The binder covers the edge of a β-sheet in a DUF1036 domain-containing protein from Paracoccus. An exposed strand there offers its backbone for pairing, with a tryptophan on one face, a phenylalanine on the other and polar loops nearby. The binder is a 67-residue minibinder built from a sheet and a helix. All structures and binding effects described here are computed, and none has been measured.

Target sequence: MLSGCVLAGWLVSGLPALAAFKLCNQSYDVLNIAIAQPGPEQAAADDFVTRGWWRVAPNQCATLVREPLKTRFLYVFATDVFGKEALSGAIPLCVGTRRFVIERQGDCLLRGFLDARFLEVDTTDQSDWTVFVSPRPS

Starting binder sequence: QNPGIKKLAASVIDEKGELHAYLAEYDGKKLTIYKLIDGEWVKISEKENPNVFFRIKYYFEFFEPLQ

Modelled complex:
Amino acid sequence: MLSGCVLAGWLVSGLPALAAFKLCNQSYDVLNIAIAQPGPEQAAADDFVTRGWWRVAPNQCATLVREPLKTRFLYVFATDVFGKEALSGAIPLCVGTRRFVIERQGDCLLRGFLDARFLEVDTTDQSDWTVFVSPRPS
Amino acid sequence: QNPGIKKLAASVIDEKGELHAYLAEYDGKKLTIYKLIDGEWVKISEKENPNVFFRIKYYFEFFEPLQ
């Protein structure tokens, strides 16, 4: 039953995407990007793995996940060079001050990490997805 | 045979910081975009959605050219 997939003709033409989740920076600032994905197997429902940072210049795209998407929802957080949030939402998770992979969330400051509020991205069960960041008024 | 058609599944952030989901197809001349509205993919017009059309067309022309 594919009644919920009205756009079956939008399926990629059989070649898997080597850049399944991308962010394209169409703003005027360099962005520092972090992502969160559900953790492996049993822990996936209760916790996240956060990764960062990707630095993405204006008019550039970065590949954040290379493998085809396995989950409908991914999470992103981004700041500009002044620390102003360019992408943020409601999901509090940990990020590092440098390159990081954090496999357990909670008590971020006590563990030497920072708190960041991640934005939920609904990929609508597509095998690849792109997020566009545009200029926002201050 | 459709070697010149590019497709994109994407979120575009609006001025309020909210993400909206789109599916797009571009053949180098015509850009067709559908927006996810209440669980349905609804074709949108460039007249009513100039920013979304601009950003997706720019992407197809500069990041995934028809080749």

In the starting model, the binder's first strand extends the target's sheet, with Ala9 and Ser11 forming backbone hydrogen bonds along the strand that holds target Thr130 and Phe132. On one face, binder Ala21 meets target Trp129, and binder Leu19 meets target Leu119 and Val121. On the other, the binder's helix lays Arg55, Tyr59 and Phe63 across target Gln26, Cys24 and Cys61. Each round mutates the template, meaning the best design so far, which is initially the starting binder.

Round 1 combines Y58S and E64W, and predicted affinity decreases sharply. In the template's helix, Tyr58 grazes target Gln26 and Asn59, while Glu64 grazes target Lys22. Neither replacement holds a steady contact, and the binder shifts, losing contacts with target Thr124, Cys61 and Asn59 from other positions. These peripheral residues may help to seat the helix, but their effects cannot be separated here.

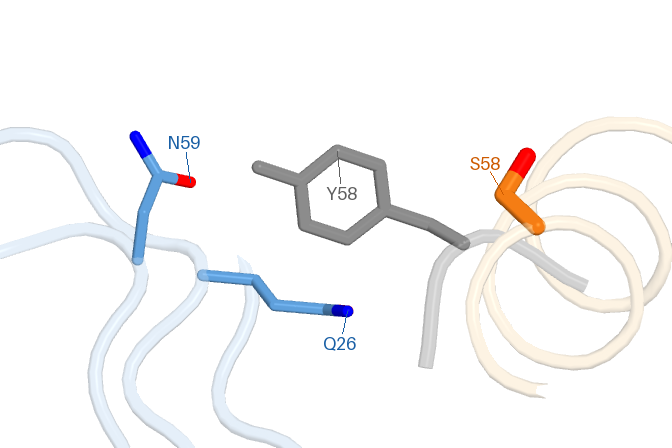
Y58S beside target Gln26 and Asn59, with the old side chain in gray, the new one in orange and target residues in blue. In every panel, a dashed line is a polar contact in that particular model; only those that persist from model to model count as bonds in the text.

Round 2 introduces E15Y, and computed binding goes down steeply. Binder Glu15 lies in a loop and has no lasting contact with the target, yet the tyrosine variant cannot be placed on the target with confidence. The contacts do not explain this loss.

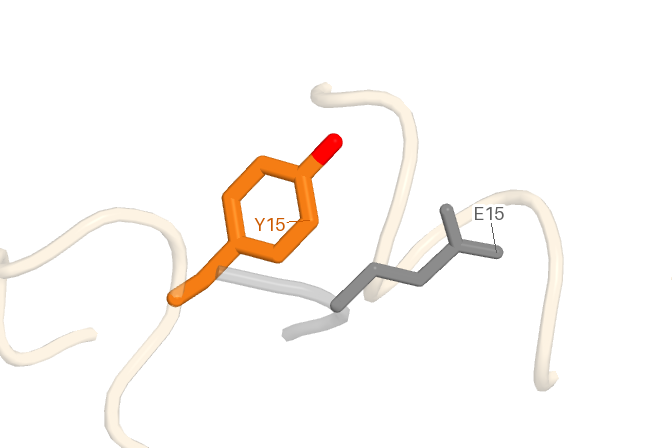
E15Y overlaid on the template's pose, with no target residue near enough to draw.

In round 3, L8E and Y58F together bring a large decrease in predicted affinity. Leu8, on the binder's first strand, rests against target Phe132, and the variant has no reliable binding mode. Glutamate would put a charge beside that aromatic ring, while phenylalanine at binder position 58 removes a hydroxyl near the target's Gln26 and Asn59. Either change could be responsible.

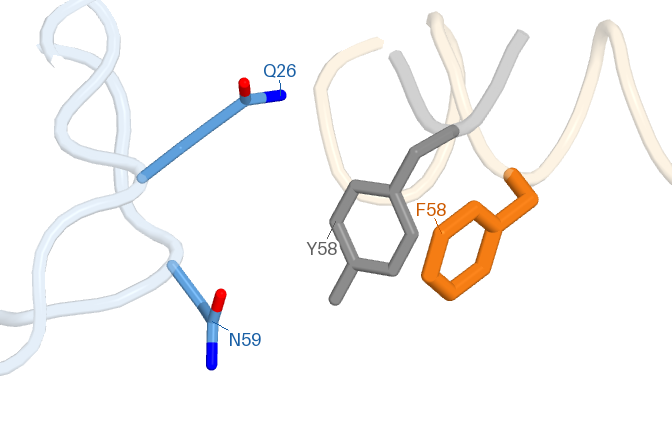
Y58F overlaid on the template's pose, near target Gln26 and Asn59.

Round 4 tests E25F, which leaves computed binding about the same. Neither side chain at this position on the binder's second strand engages the target steadily, so the added ring apparently finds little to cover. Binder Lys7 gains a hydrogen bond to target Gln126 without evident benefit, and the mutation is not kept.

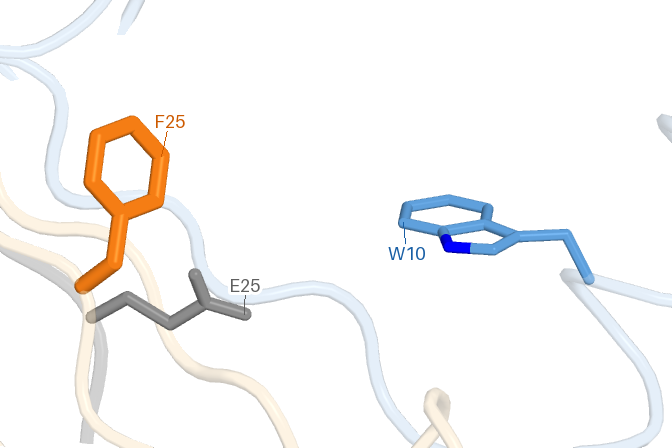
E25F shown with target Trp10.

Round 5 pairs S11D with I13S, and predicted affinity decreases greatly. Binder Ser11 sits in the middle of the paired strand, hydrogen bonding to target Trp129 and touching Val131, while binder Ile13 brushes the target around Leu87 and Val133. The variant has no dependable pose. Burying a charge at position 11 and losing nonpolar surface at position 13 are both plausible causes.

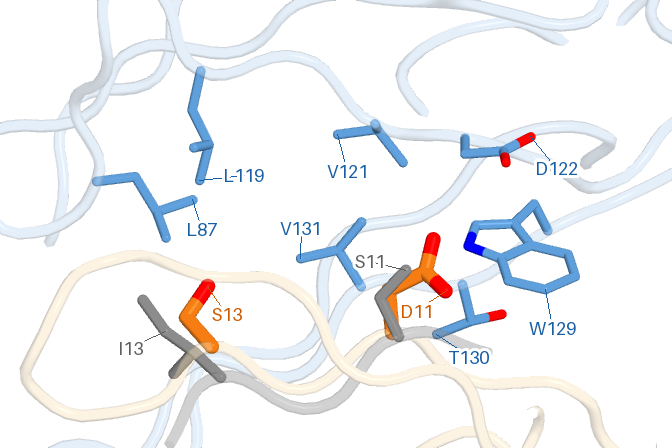
S11D and I13S overlaid on the template's pose, among target residues including Leu87, Trp129 and Val131.

With L8W and Y22L in round 6, computed binding goes far down. The template's Leu8 lies on target Phe132, and its Tyr22, on the second strand, only skims target Trp129. No convincing complex emerges for the variant. Tryptophan may crowd the strand pairing, or the loss of tyrosine may unsettle the binder's own sheet.

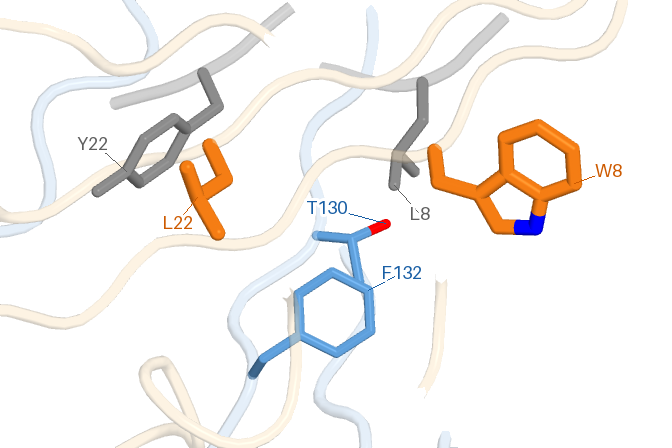
L8W and Y22L overlaid on the template's pose, with target Thr130 and Phe132.

Round 7 makes the single mutation E64Q, and predicted affinity decreases sharply. Binder Glu64 has only a glancing contact with target Lys22, yet with glutamine the binder's placement becomes uncertain. The two side chains are similar in size, which suggests that the negative charge matters, perhaps by attracting the lysine. Round 1, which also removes that charge, is consistent with this reading.

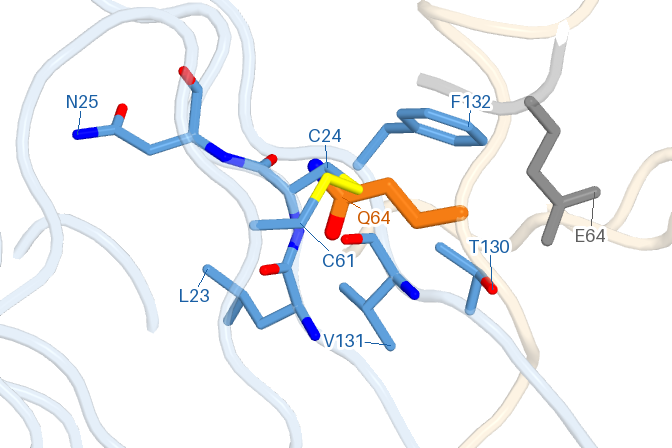
E64Q overlaid on the template's pose, with target residues including Cys24, Cys61 and Phe132.

In round 8, A10E sends computed binding down by a wide margin. The methyl group of binder Ala10 fits against target Thr130 and Phe132, and the glutamate variant finds no well-defined pose. A long, charged side chain probably cannot be accommodated where the strands run so close.

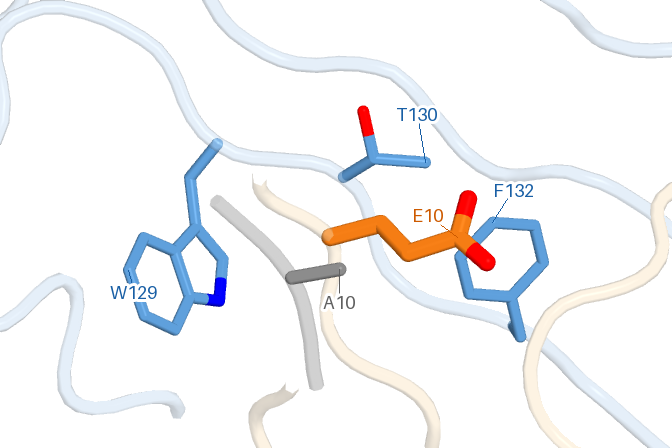
A10E overlaid on the template's pose, beside target Trp129, Thr130 and Phe132.

Round 9 introduces F63L, and predicted affinity increases. Phe63, near the end of the binder's helix, touches target Asn59, Gln60 and Cys61, and leucine retains the contacts with Asn59 and Cys61. Since no new contact appears, the gain may reflect an easier fit of the smaller nonpolar side chain on this patch. The F63L variant becomes the template.

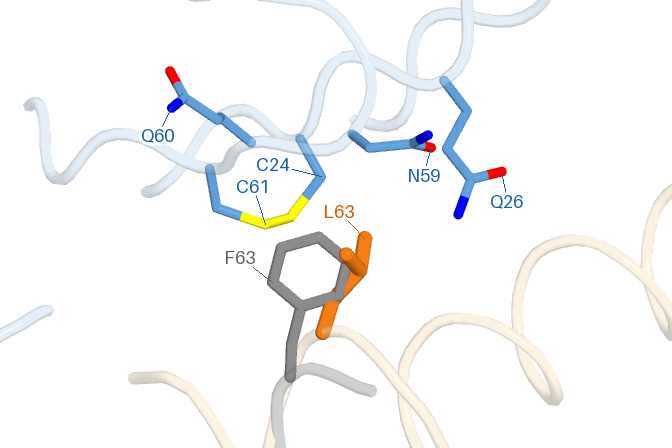
F63L with target Cys24, Gln26, Asn59, Gln60 and Cys61.

Round 10 adds L19F and A21V, and computed binding goes down steeply. Both positions on the binder's second strand keep their target partners, Leu119 and Val121 for position 19 and Trp129 for position 21. Binder Ile13 gains backbone hydrogen bonds to target Phe132 and Ser134, but binder Leu23 and Trp41 release target Gln126 and Thr124. The combined bulk may lever the sheet away from that target loop.

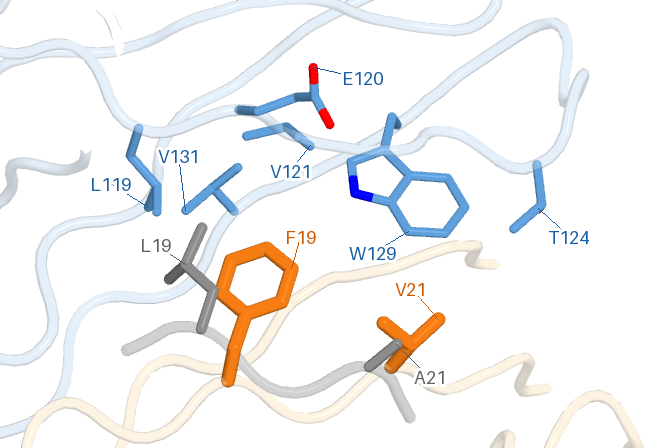
L19F and A21V facing target residues including Leu119, Val121 and Trp129.

Round 11 tries A21H alone, and predicted affinity decreases. Histidine touches target Trp129 as alanine does, and binder Ile13 again gains backbone hydrogen bonds, but binder Ser11 loses its contact with target Val131. Taken with round 10, this suggests that the space beside the tryptophan best suits a small residue.

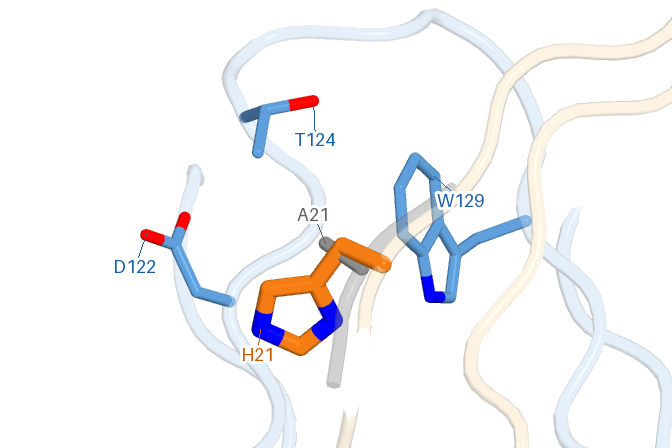
A21H beside target Asp122, Thr124 and Trp129.

In round 12, L19A and V52A are made together, and computed binding goes up. Binder Ala19 gives up the leucine's contacts with target Leu119 and Val121, while helix position 52 has no steady target contact before or after. Binder Ile13 now settles against target Val131 and hydrogen bonds through its backbone to target Phe132 and Ser134, although binder Ser11 and Leu23 lose contacts with target Val131 and Gln126. Less bulk at position 19 may let the strands pair more comfortably, but neither mutation is tested alone, and similar hydrogen bonds accompany the losses in rounds 10 and 11. Both mutations join F63L in the template.

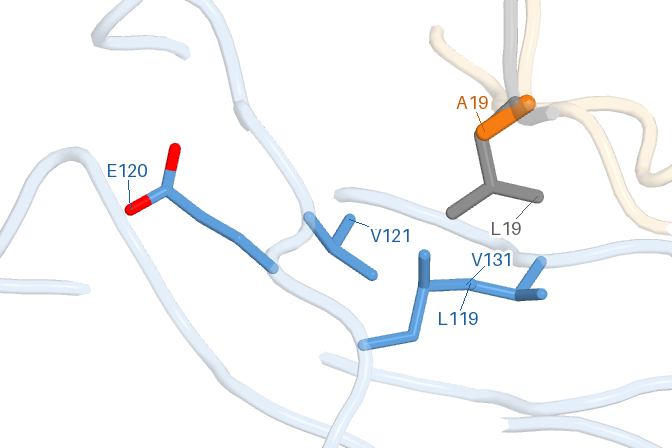
L19A opposite target Leu119, Glu120, Val121 and Val131.

Round 13 tests S11L, with a large decrease in predicted affinity. Binder Ser11 hydrogen bonds to target Trp129 and pairs with the backbone of Thr130 and Phe132, whereas the leucine variant cannot be reliably placed. Leucine is bulkier and has no hydroxyl. Together with the aspartate in round 5, this points to a site suited to a small, uncharged polar side chain.

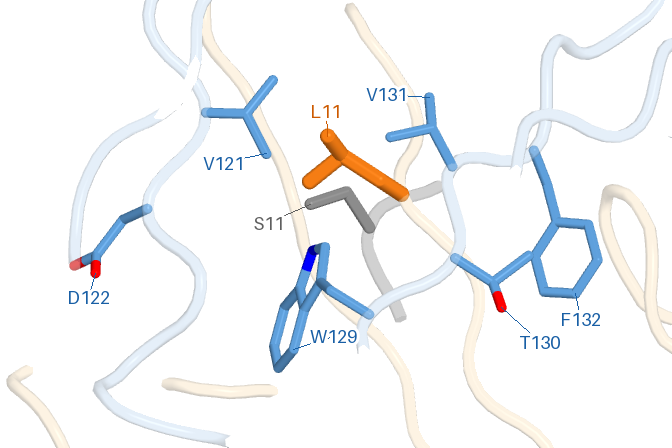
S11L overlaid on the template's pose, near target Val121, Asp122 and Trp129 through Phe132.

After R55I in round 14, computed binding is essentially unchanged. Isoleucine on the binder's helix keeps the backbone hydrogen bond to target Gln26 and the contacts with Gln26 and Ser134. It trades arginine's further hydrogen bond to Gln26 and contact with target Pro135 for a contact with target Phe132. The exchange appears roughly even, and the template keeps Arg55.

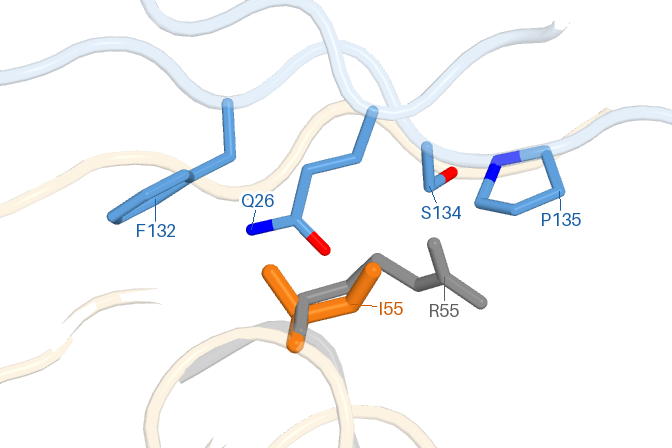
R55I among target Gln26, Phe132, Ser134 and Pro135.

Round 15 introduces I56Q, and predicted affinity decreases greatly. Binder Ile56 makes only marginal contact with target Phe132, yet the variant yields no trustworthy pose. That contact alone hardly accounts for the result. A polar side chain here may instead weaken the packing between the binder's helix and its sheet.

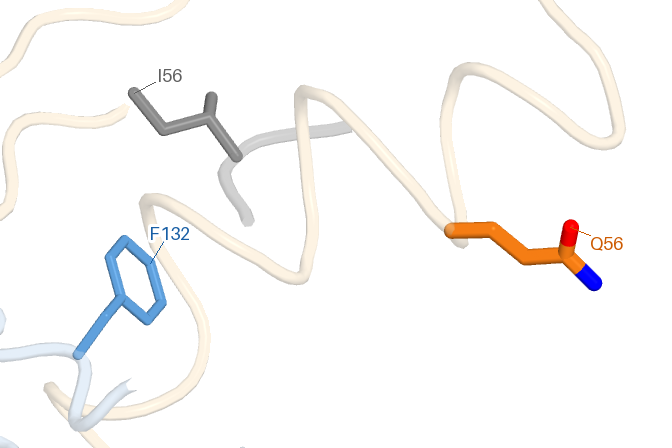
I56Q overlaid on the template's pose, near target Phe132.

Round 16 combines A9V with the reversion L63F, and computed binding goes far down. Binder Ala9 nestles against target Gln126 and Trp129, and binder Leu63 now touches target Gln26, Asn59 and Cys61. The variant has no clear binding mode. The reversion undoes an earlier gain, and branched valine may crowd the paired strand, but the share of each is unknown.

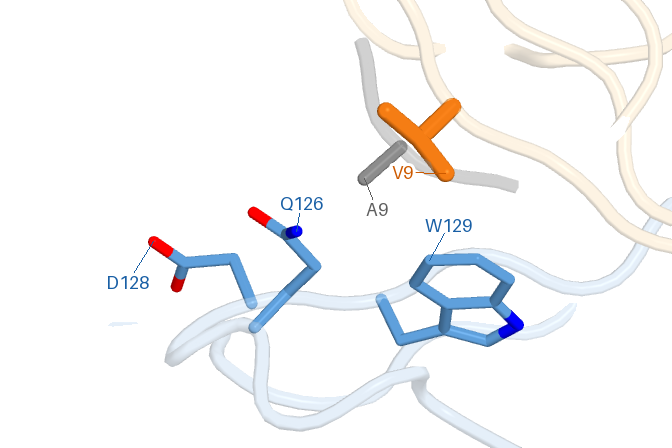
A9V overlaid on the template's pose, beside target Gln126, Asp128 and Trp129.

In round 17, L8R and I13Y decrease predicted affinity sharply. The template's Leu8 covers target Phe132, and its Ile13 lies against target Leu87, Val131 and Phe132 while extending the backbone pairing. No credible pose remains after the mutations. A charge at position 8, a large ring at position 13, or both may disrupt these nonpolar contacts.

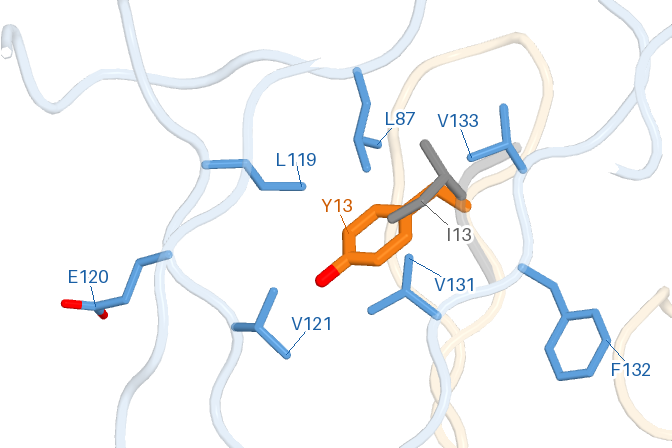
I13Y among target residues including Leu87, Val131, Phe132 and Val133.

Round 18 tests A9N, and computed binding stays about level. Asparagine preserves alanine's contacts with target Gln126 and Trp129 and its backbone pairing with Thr130, and it adds hydrogen bonds to target Asp128. These may only repay the cost of stripping water from the amide. The template keeps Ala9.

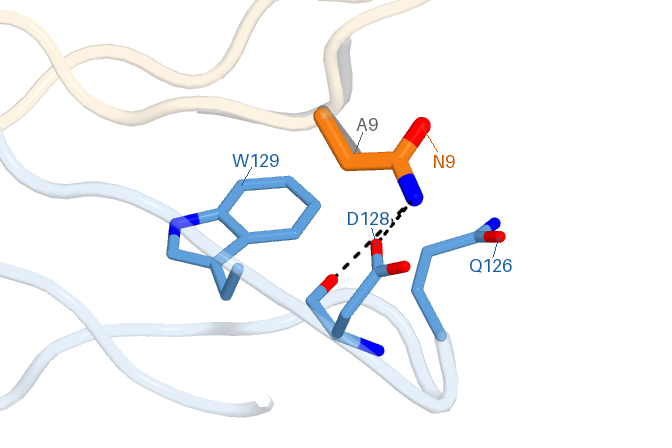
A9N beside target Gln126, Asp128 and Trp129.

The best design overall is the template from round 12, carrying L19A, V52A and F63L. Its predicted affinity is far higher than that of the starting binder, and its interface is modelled with confidence.

Final binder sequence: QNPGIKKLAASVIDEKGEAHAYLAEYDGKKLTIYKLIDGEWVKISEKENPNAFFRIKYYFEFLEPLQ

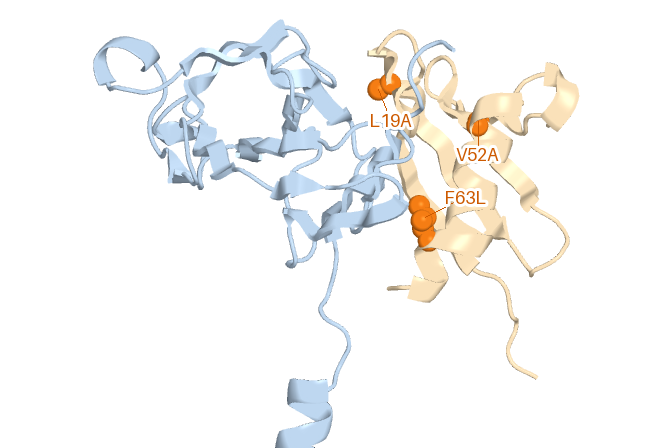
The final complex, with the target in pale blue, the binder in pale orange and the side chains that differ from the start as orange spheres.

The predictions favor a binder whose strand, from position 8 to 13, pairs with the target's edge from Trp129 to Ser134. They favor alanine at binder position 10 and serine at 11, where the larger or charged replacements tried are costly. Position 9 accepts alanine or asparagine. Aliphatic Leu8 and Ile13 appear to suit the target's Phe132, Val131 and Leu87, although they are only ever changed alongside another residue. On the binder's second strand, alanine is favored at 21 and, in combination with Ala52 in the helix, at 19.

On the binder's helix, the predictions prefer leucine to phenylalanine at 63, accept arginine or isoleucine at 55, and favor keeping nonpolar Ile56 and acidic Glu64. Binder Tyr58 and Tyr59 supply ring contacts and hydrogen bonds to target Asn59 and Lys22, respectively, though neither is tested alone. The changes to avoid, on this computed evidence, are added charge on the pairing strand, added bulk at positions 10, 11 and 21, and casual replacement of residues such as binder Glu15, Ile56 and Glu64 merely because they make little contact with the target.